Side chains at a nanobody interface with RaiA

Our starting design is a nanobody modelled against RaiA, a ribosome-associated translation inhibitor from the Parcubacteria group, with its CDR loops resting on a surface of helices, strands and loops. The structures and binding effects we discuss are all predicted by computation, and none is an experimental result.

Target sequence: MNINIKATNIELTPQIKDYVNEKISCLDRYFNNIIEARVEIGVDSKHHQKGEIFFCEANIKVPGKILRIRKGAKKLLKAIDKTKDHGKVVLRRHKEKIQGRPSKENQKAEERMEEIENEE

Starting nanobody: QVQLQESGGGLVQAGGSLRLSCAASGSIFFYIQDDWDRQAPGKQRELVATILGNGLTIYADSVKGRFTISRDNAKNTVYLQMNSLKPEDTAVYYCNADFLSRGPKEYDYWGQGTQVTVSS

Numbering runs sequentially along each chain, without an antibody scheme. In CDR1, F30 lies against the target's Q15, I32 against L77, and Q33 against F54 and K75. The binder's D35 and framework D37 form salt bridges with target K74. CDR2 covers the target's I10, E11, V43, I53 and F54, while CDR3 reaches Q15, Y19 and K75. Each design is made from the running best and compared with it, and substitutions always refer to the nanobody.

1. We begin in CDR1 with Q33D. The glutamine rests against target F54 and K75 and hydrogen bonds to the backbone of L76. The substitution is computed to be strongly unfavorable, and we keep the starting design. No reliable placement emerges for the variant. Aspartate might seem a good neighbor for lysine, but it is shorter than glutamine and cannot donate a hydrogen bond, so it probably fails to reproduce the backbone interaction.

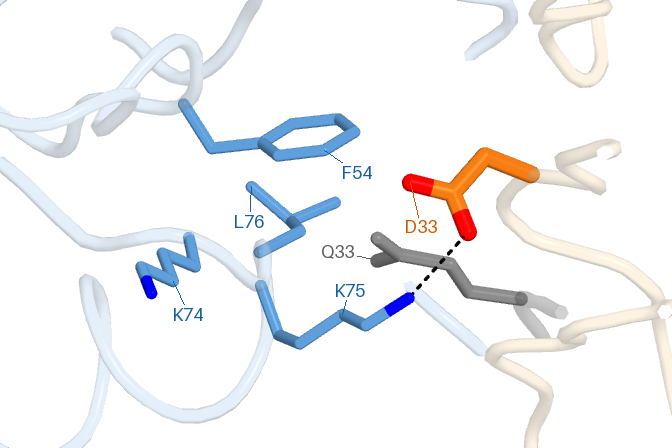
Q33D is shown near target F54, K74, K75 and L76, with the old side chain gray, the new one orange and target residues blue. The close-ups each come from a single predicted structure, whose polar contacts are dashed; the text follows the consensus of the predictions, so the two can differ.

2. L100Y changes a CDR3 leucine that sits against Q15 and Y19 on a target helix. The modelled interface deteriorates, so leucine stays. The position of the variant on the target is uncertain, leaving no new contacts to interpret. Plausibly, a long, rigid ring fits this spot less well than a compact aliphatic side chain.

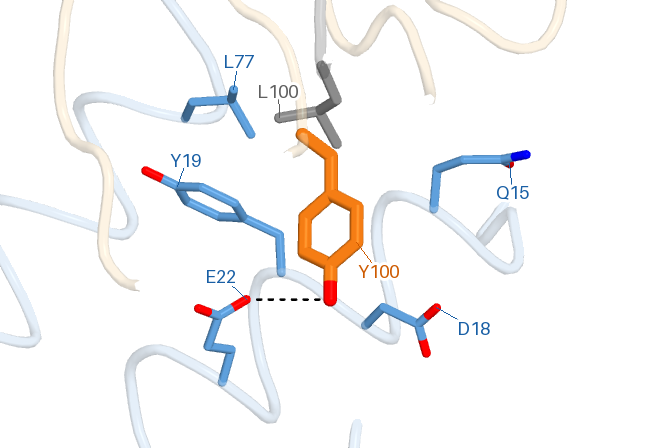
L100Y is drawn with target Q15, D18, Y19, E22 and L77.

3. Q33L returns to the glutamine that touches target F54, K75 and the L76 backbone. Here the modelled interface deteriorates sharply, and the substitution is dropped. Again the binder has no dependable placement. Leucine is of similar size and could make nonpolar contact, but its side chain cannot hydrogen bond. Together with the aspartate result, this suggests that the amide itself matters.

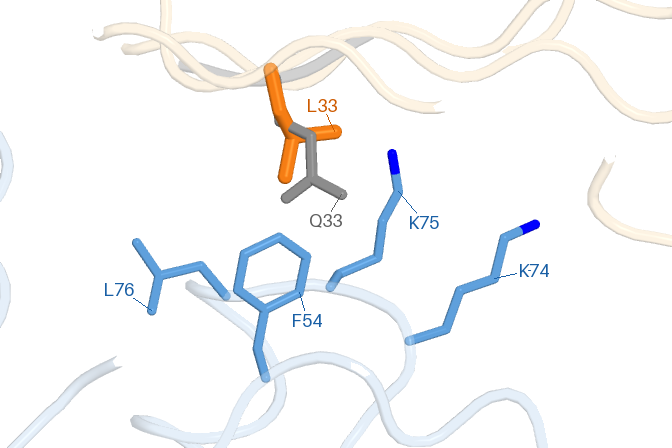
Q33L is overlaid on the earlier design's pose, beside target F54, K74, K75 and L76.

4. With L100P, proline replaces the leucine lying against target Q15 and Y19. This is computed to be unfavorable, and the starting design remains the running best. The complex is too uncertain to describe. Proline has less reach and restricts the loop backbone, so, as with tyrosine, the likely difficulty is a poorer match of shape.

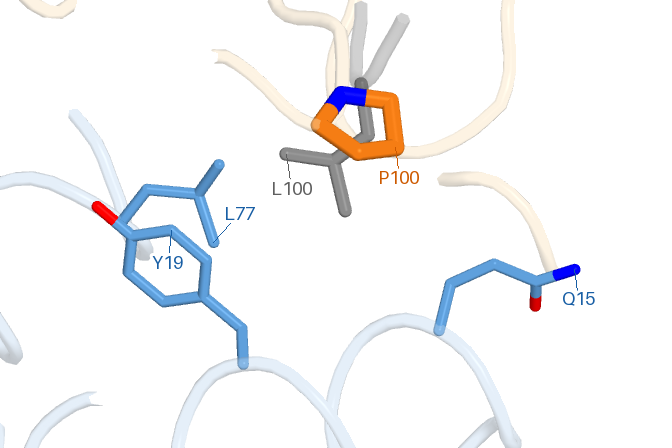
L100P appears alongside target Q15, Y19 and L77.

5. E106R reverses a charge in CDR3, where the glutamate only grazes target Y19. The modelled interface improves greatly, and this becomes the running best. Arginine lies along target Y19, L77 and K78 and forms a salt bridge with D81. The binder's P104 also settles against D18 and Y19. A long side chain with a positive tip can both cover nonpolar surface and reach the acid. That apparently outweighs its closeness to the positive target K75 and the loss of the salt bridge between that lysine and binder D98.

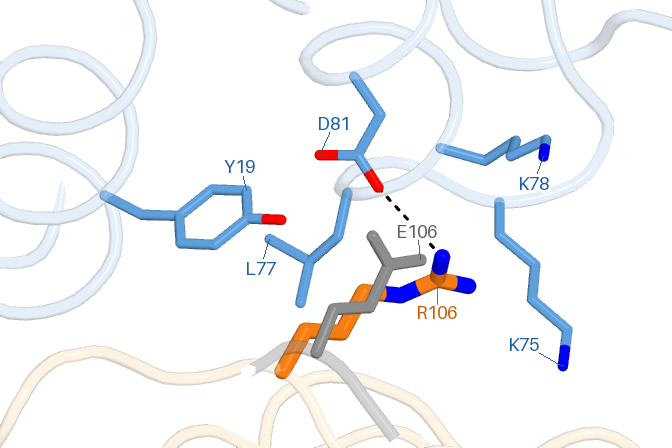
E106R is shown among target Y19, K75, L77, K78 and D81.

6. Back in CDR1, I32T alters the isoleucine that contacts target L77. The computed effect is unfavorable, so we retain isoleucine. Threonine still touches L77, and binder D98 gains contact with K75. A smaller side chain bearing a hydroxyl is presumably a poorer partner for the target's leucine.

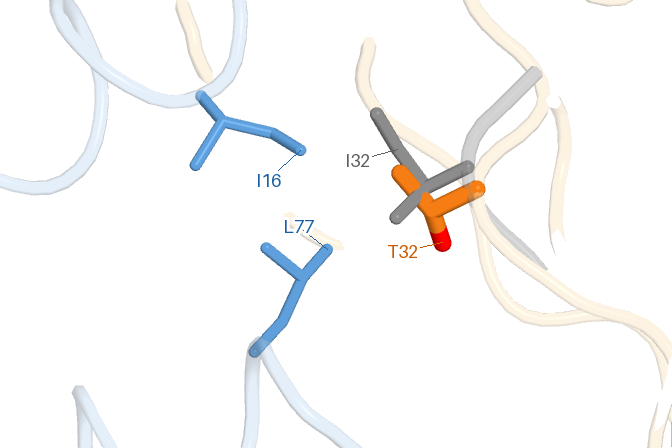
I32T is drawn with target I16 and L77.

7. F30L replaces the CDR1 phenylalanine that leans on target Q15. The modelled interface deteriorates, and F30 is kept. Leucine meets the same glutamine, so the contacts alone do not explain the result. The broad aromatic face may cover Q15 better or help support the loop.

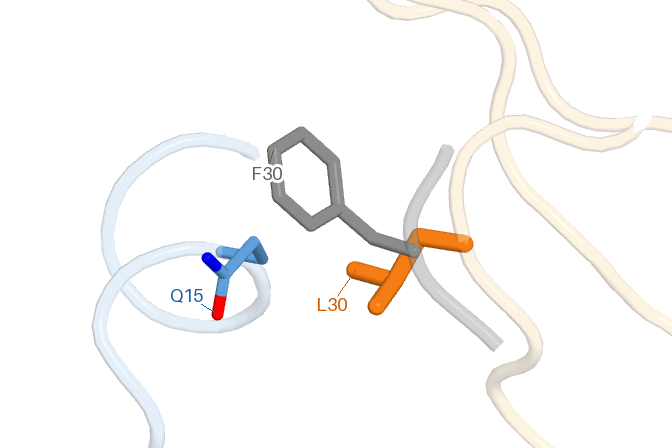
F30L is pictured next to target Q15.

8. This design combines Q33Y and L56M. Q33 contacts target F54, K75 and the L76 backbone, while L56 in CDR2 brushes N9, I10 and V43. The pair is computed to be highly unfavorable, and neither substitution is kept. No trustworthy pose is found. The earlier results at position 33 make loss of the glutamine the natural suspect, although we cannot separate it from the effect of methionine.

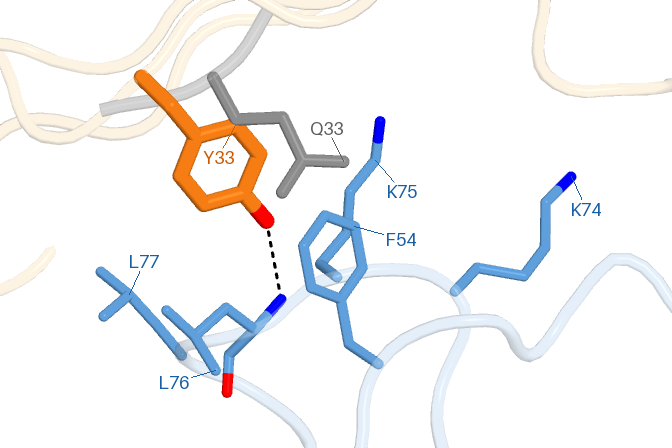
Q33Y is shown with target F54, K74, K75, L76 and L77.

9. Now take N54G with D108Q. In the running best, N54 in CDR2 rests against target E11, and D108 in CDR3 has a salt bridge with K75. Together they are computed to be favorable, and both are carried forward. G54 and Q108 make only glancing contact with those partners. Elsewhere, binder L52 gains contact with I10 and D98 with K75, while R106 no longer sits close to K75. The loops may be settling more comfortably, but neither substitution can take the credit alone.

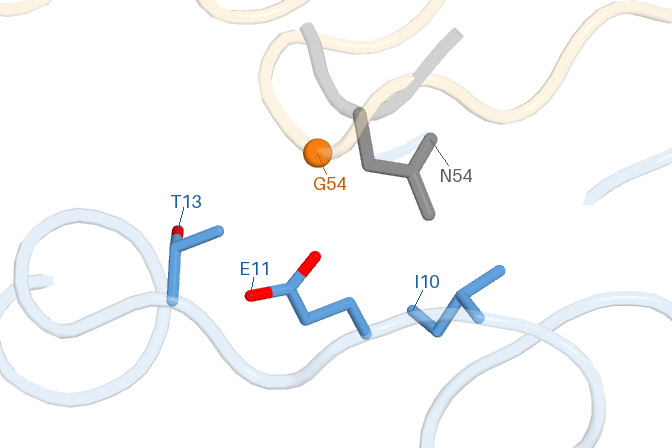
N54G is seen beside target I10, E11 and T13.

10. L56S and I58E make CDR2 more polar. L56 lightly touches target N9, I10 and V43, and I58 sits on the strand residues V43 and I53. The modelled interface deteriorates, and we set both aside. Serine skims N9, I10 and E11, glutamate keeps the isoleucine's partners, and binder D35 loses contact with K75. Placing a charge against nonpolar side chains is probably costly, though the loss of L56 may also contribute.

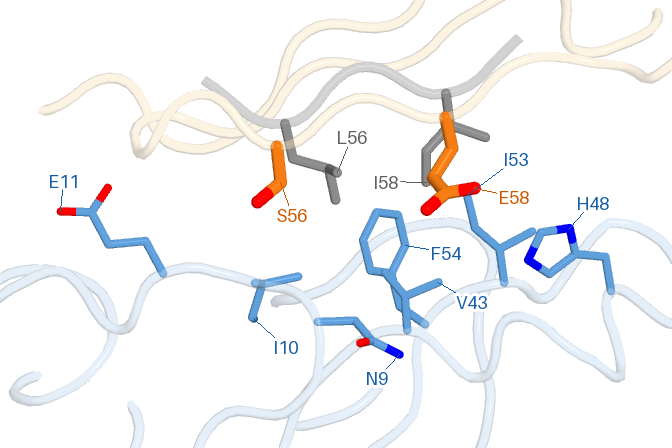
I58E and L56S are drawn with target residues including N9, I10, E11, V43 and I53.

11. P104V changes the CDR3 proline that now lies against target D18, Y19 and E22. The modelled interface is essentially unchanged, and the running best keeps its proline. Valine holds on to D18 and Y19 but not E22, and binder I32 loses contact with I16. A small nonpolar side chain seems sufficient here, even without the proline ring.

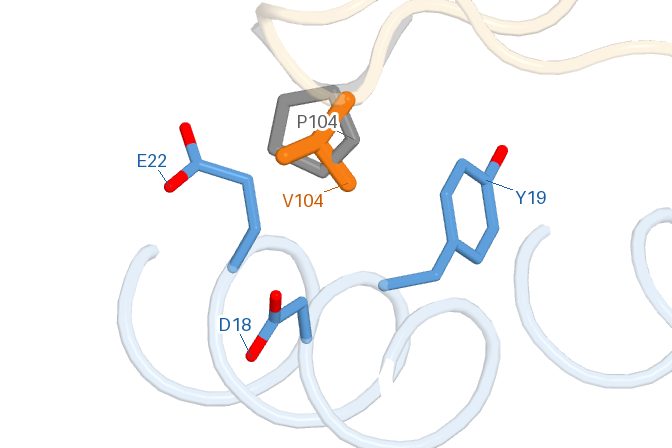
P104V is shown against target D18, Y19 and E22.

12. L52W enlarges the CDR2 leucine that sits against target I10 and F54. By a wide margin, this is computed to be unfavorable, so leucine remains. Tryptophan keeps both partners and also reaches I16 and L76. Touching more residues need not mean fitting better, and the bulky ring may be crowding this hydrophobic patch.

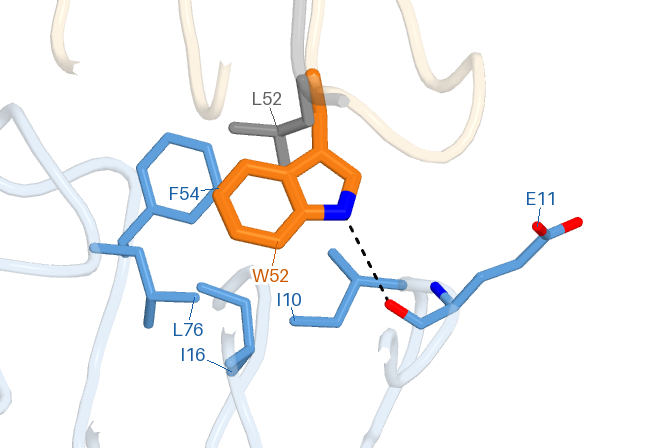
L52W appears among target I10, E11, I16, F54 and L76.

13. R106E restores the original glutamate in place of the arginine that spans target Y19, L77 and K78 and pairs with D81. The modelled interface deteriorates, and arginine is retained. Glutamate finds no lasting contact. Binder Y107 takes up L77 and D81, and D98 regains its salt bridge with K75, but Q33 loses a hydrogen bond to the K74 backbone, I32 leaves I16 and P104 leaves Y19. The rearrangement apparently cannot replace a positive side chain reaching D81.

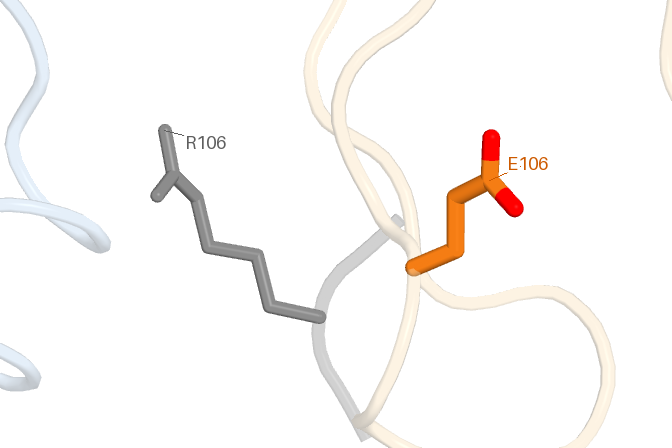
R106E is shown with the old binder laid onto the new pose, and no target residue is near enough to be drawn.

14. G53V adds a side chain in CDR2, where the glycine has no consistent contact with the target. The modelled interface improves, giving us a new running best. Valine rests against target T13, and the neighboring binder L52 now reaches L76. A modest nonpolar group probably fills unused space and may help seat the loop.

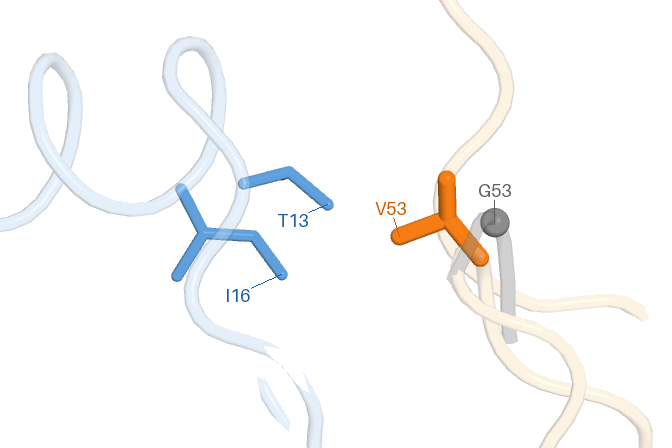
G53V is drawn beside target T13 and I16.

15. N96P replaces an asparagine at the base of CDR3 that hydrogen bonds to target K75 through both backbone and side chain. The substitution is computed to be unfavorable and is not adopted. The backbone bond survives, but the side-chain bond is gone, and binder P104 loses contact with D18. The lysine likely benefits from its polar partner, and proline may also disturb the loop's base.

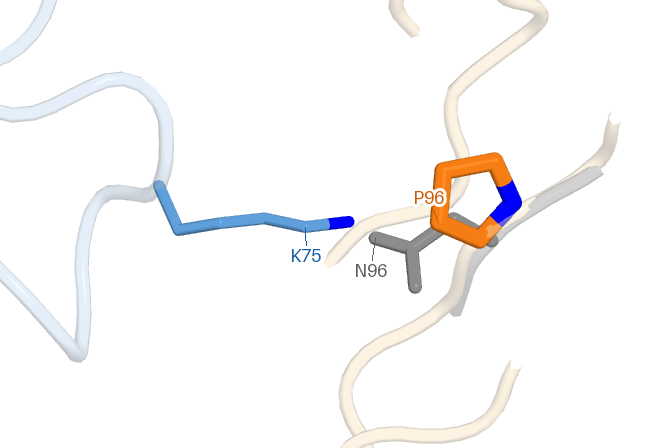
N96P is pictured with target K75.

16. L56A comes paired with K105R. L56 sits at the fringe of target N9, I10, V43 and F54, while K105 in CDR3 has no stable contact. The modelled interface deteriorates, leaving the running best in place. Alanine only brushes N9, arginine remains unengaged, and binder T50 and I58 gain contact with F54. Leucine may provide useful cover despite its light contacts, but this pair does not isolate its role.

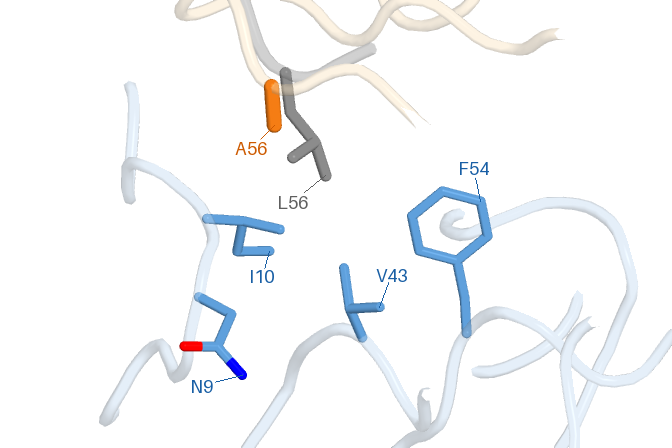
L56A is shown near target N9, I10, V43 and F54.

17. I58V trims the isoleucine lying on target V43 and I53. The computed effect is about neutral, and we stay with isoleucine. Valine contacts H48 and I53, while binder L56 moves against V43 and F54, and L47 meets K74. The neighboring leucine seems to compensate for the smaller, still nonpolar side chain.

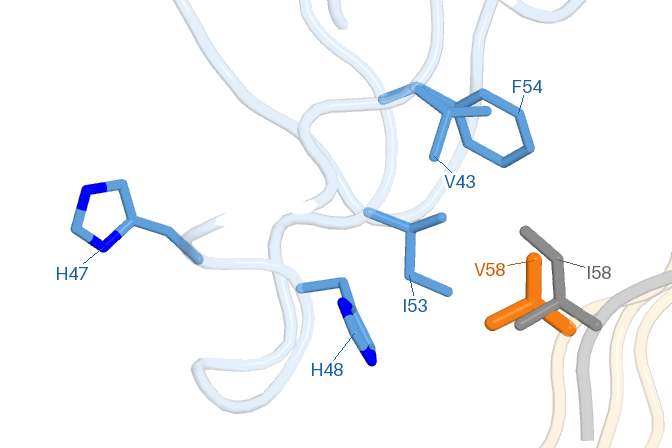
I58V is drawn with target V43, H47, H48, I53 and F54.

18. F99I and R106K both alter CDR3. F99 just grazes target L77, while R106 contacts Y19, L77 and K78 and pairs with D81. The modelled interface holds about level, and neither is carried forward. Isoleucine makes no sustained contact. Lysine loses K78 but keeps Y19, L77 and the D81 salt bridge, and binder D98 again pairs with K75. This is consistent with position 106 needing length and positive charge, which either residue supplies.

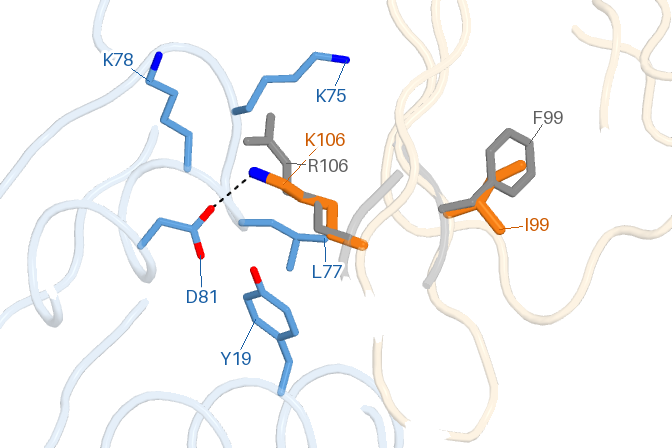
R106K and F99I are shown with target Y19, K75, L77, K78 and D81.

The best design overall is design 14, carrying G53V, N54G, E106R and D108Q. Its interface is confidently modelled and is computed to be much more favorable than that of the start.

Final nanobody: QVQLQESGGGLVQAGGSLRLSCAASGSIFFYIQDDWDRQAPGKQRELVATILVGGLTIYADSVKGRFTISRDNAKNTVYLQMNSLKPEDTAVYYCNADFLSRGPKRYQYWGQGTQVTVSS

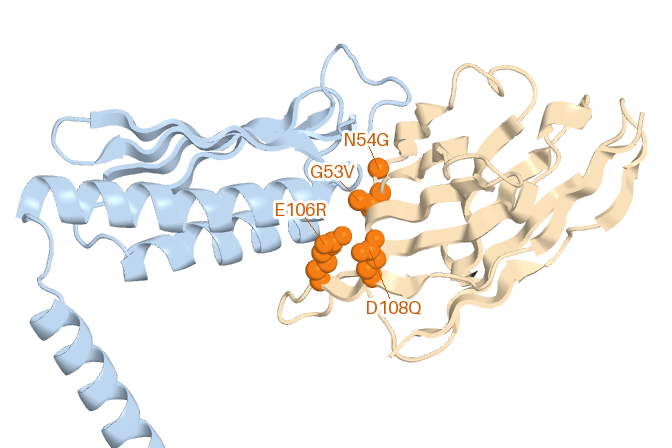
The whole final complex has the target in pale blue, the binder in pale orange, and side chains that differ from the start as orange spheres.

What does this target want from a binder? The predictions favor a long, positive side chain at binder position 106, lying across target Y19 and L77 and reaching D81. They favor glutamine at 33, hydrogen bonded to the target backbone at K74 and L76, and polar partners for target K75, supplied by binder N96 and D35.

Around these, the predictions favor nonpolar side chains of the appropriate size: F30 against target Q15, I32 against L77, L100 against Q15, Y19 and L77, L52 against I10, F54 and L76, and V53 against T13. Valine is tolerated at binder positions 58 and 104. G54 and Q108 are supported only as a pair.

The predictions argue against replacing binder Q33 or F30, an acid at 106, tryptophan at 52, tyrosine at 100, proline at 96 or 100, and threonine at 32. Less certainly, since those substitutions came in pairs, they discourage shrinking L56 or placing a charge at 58.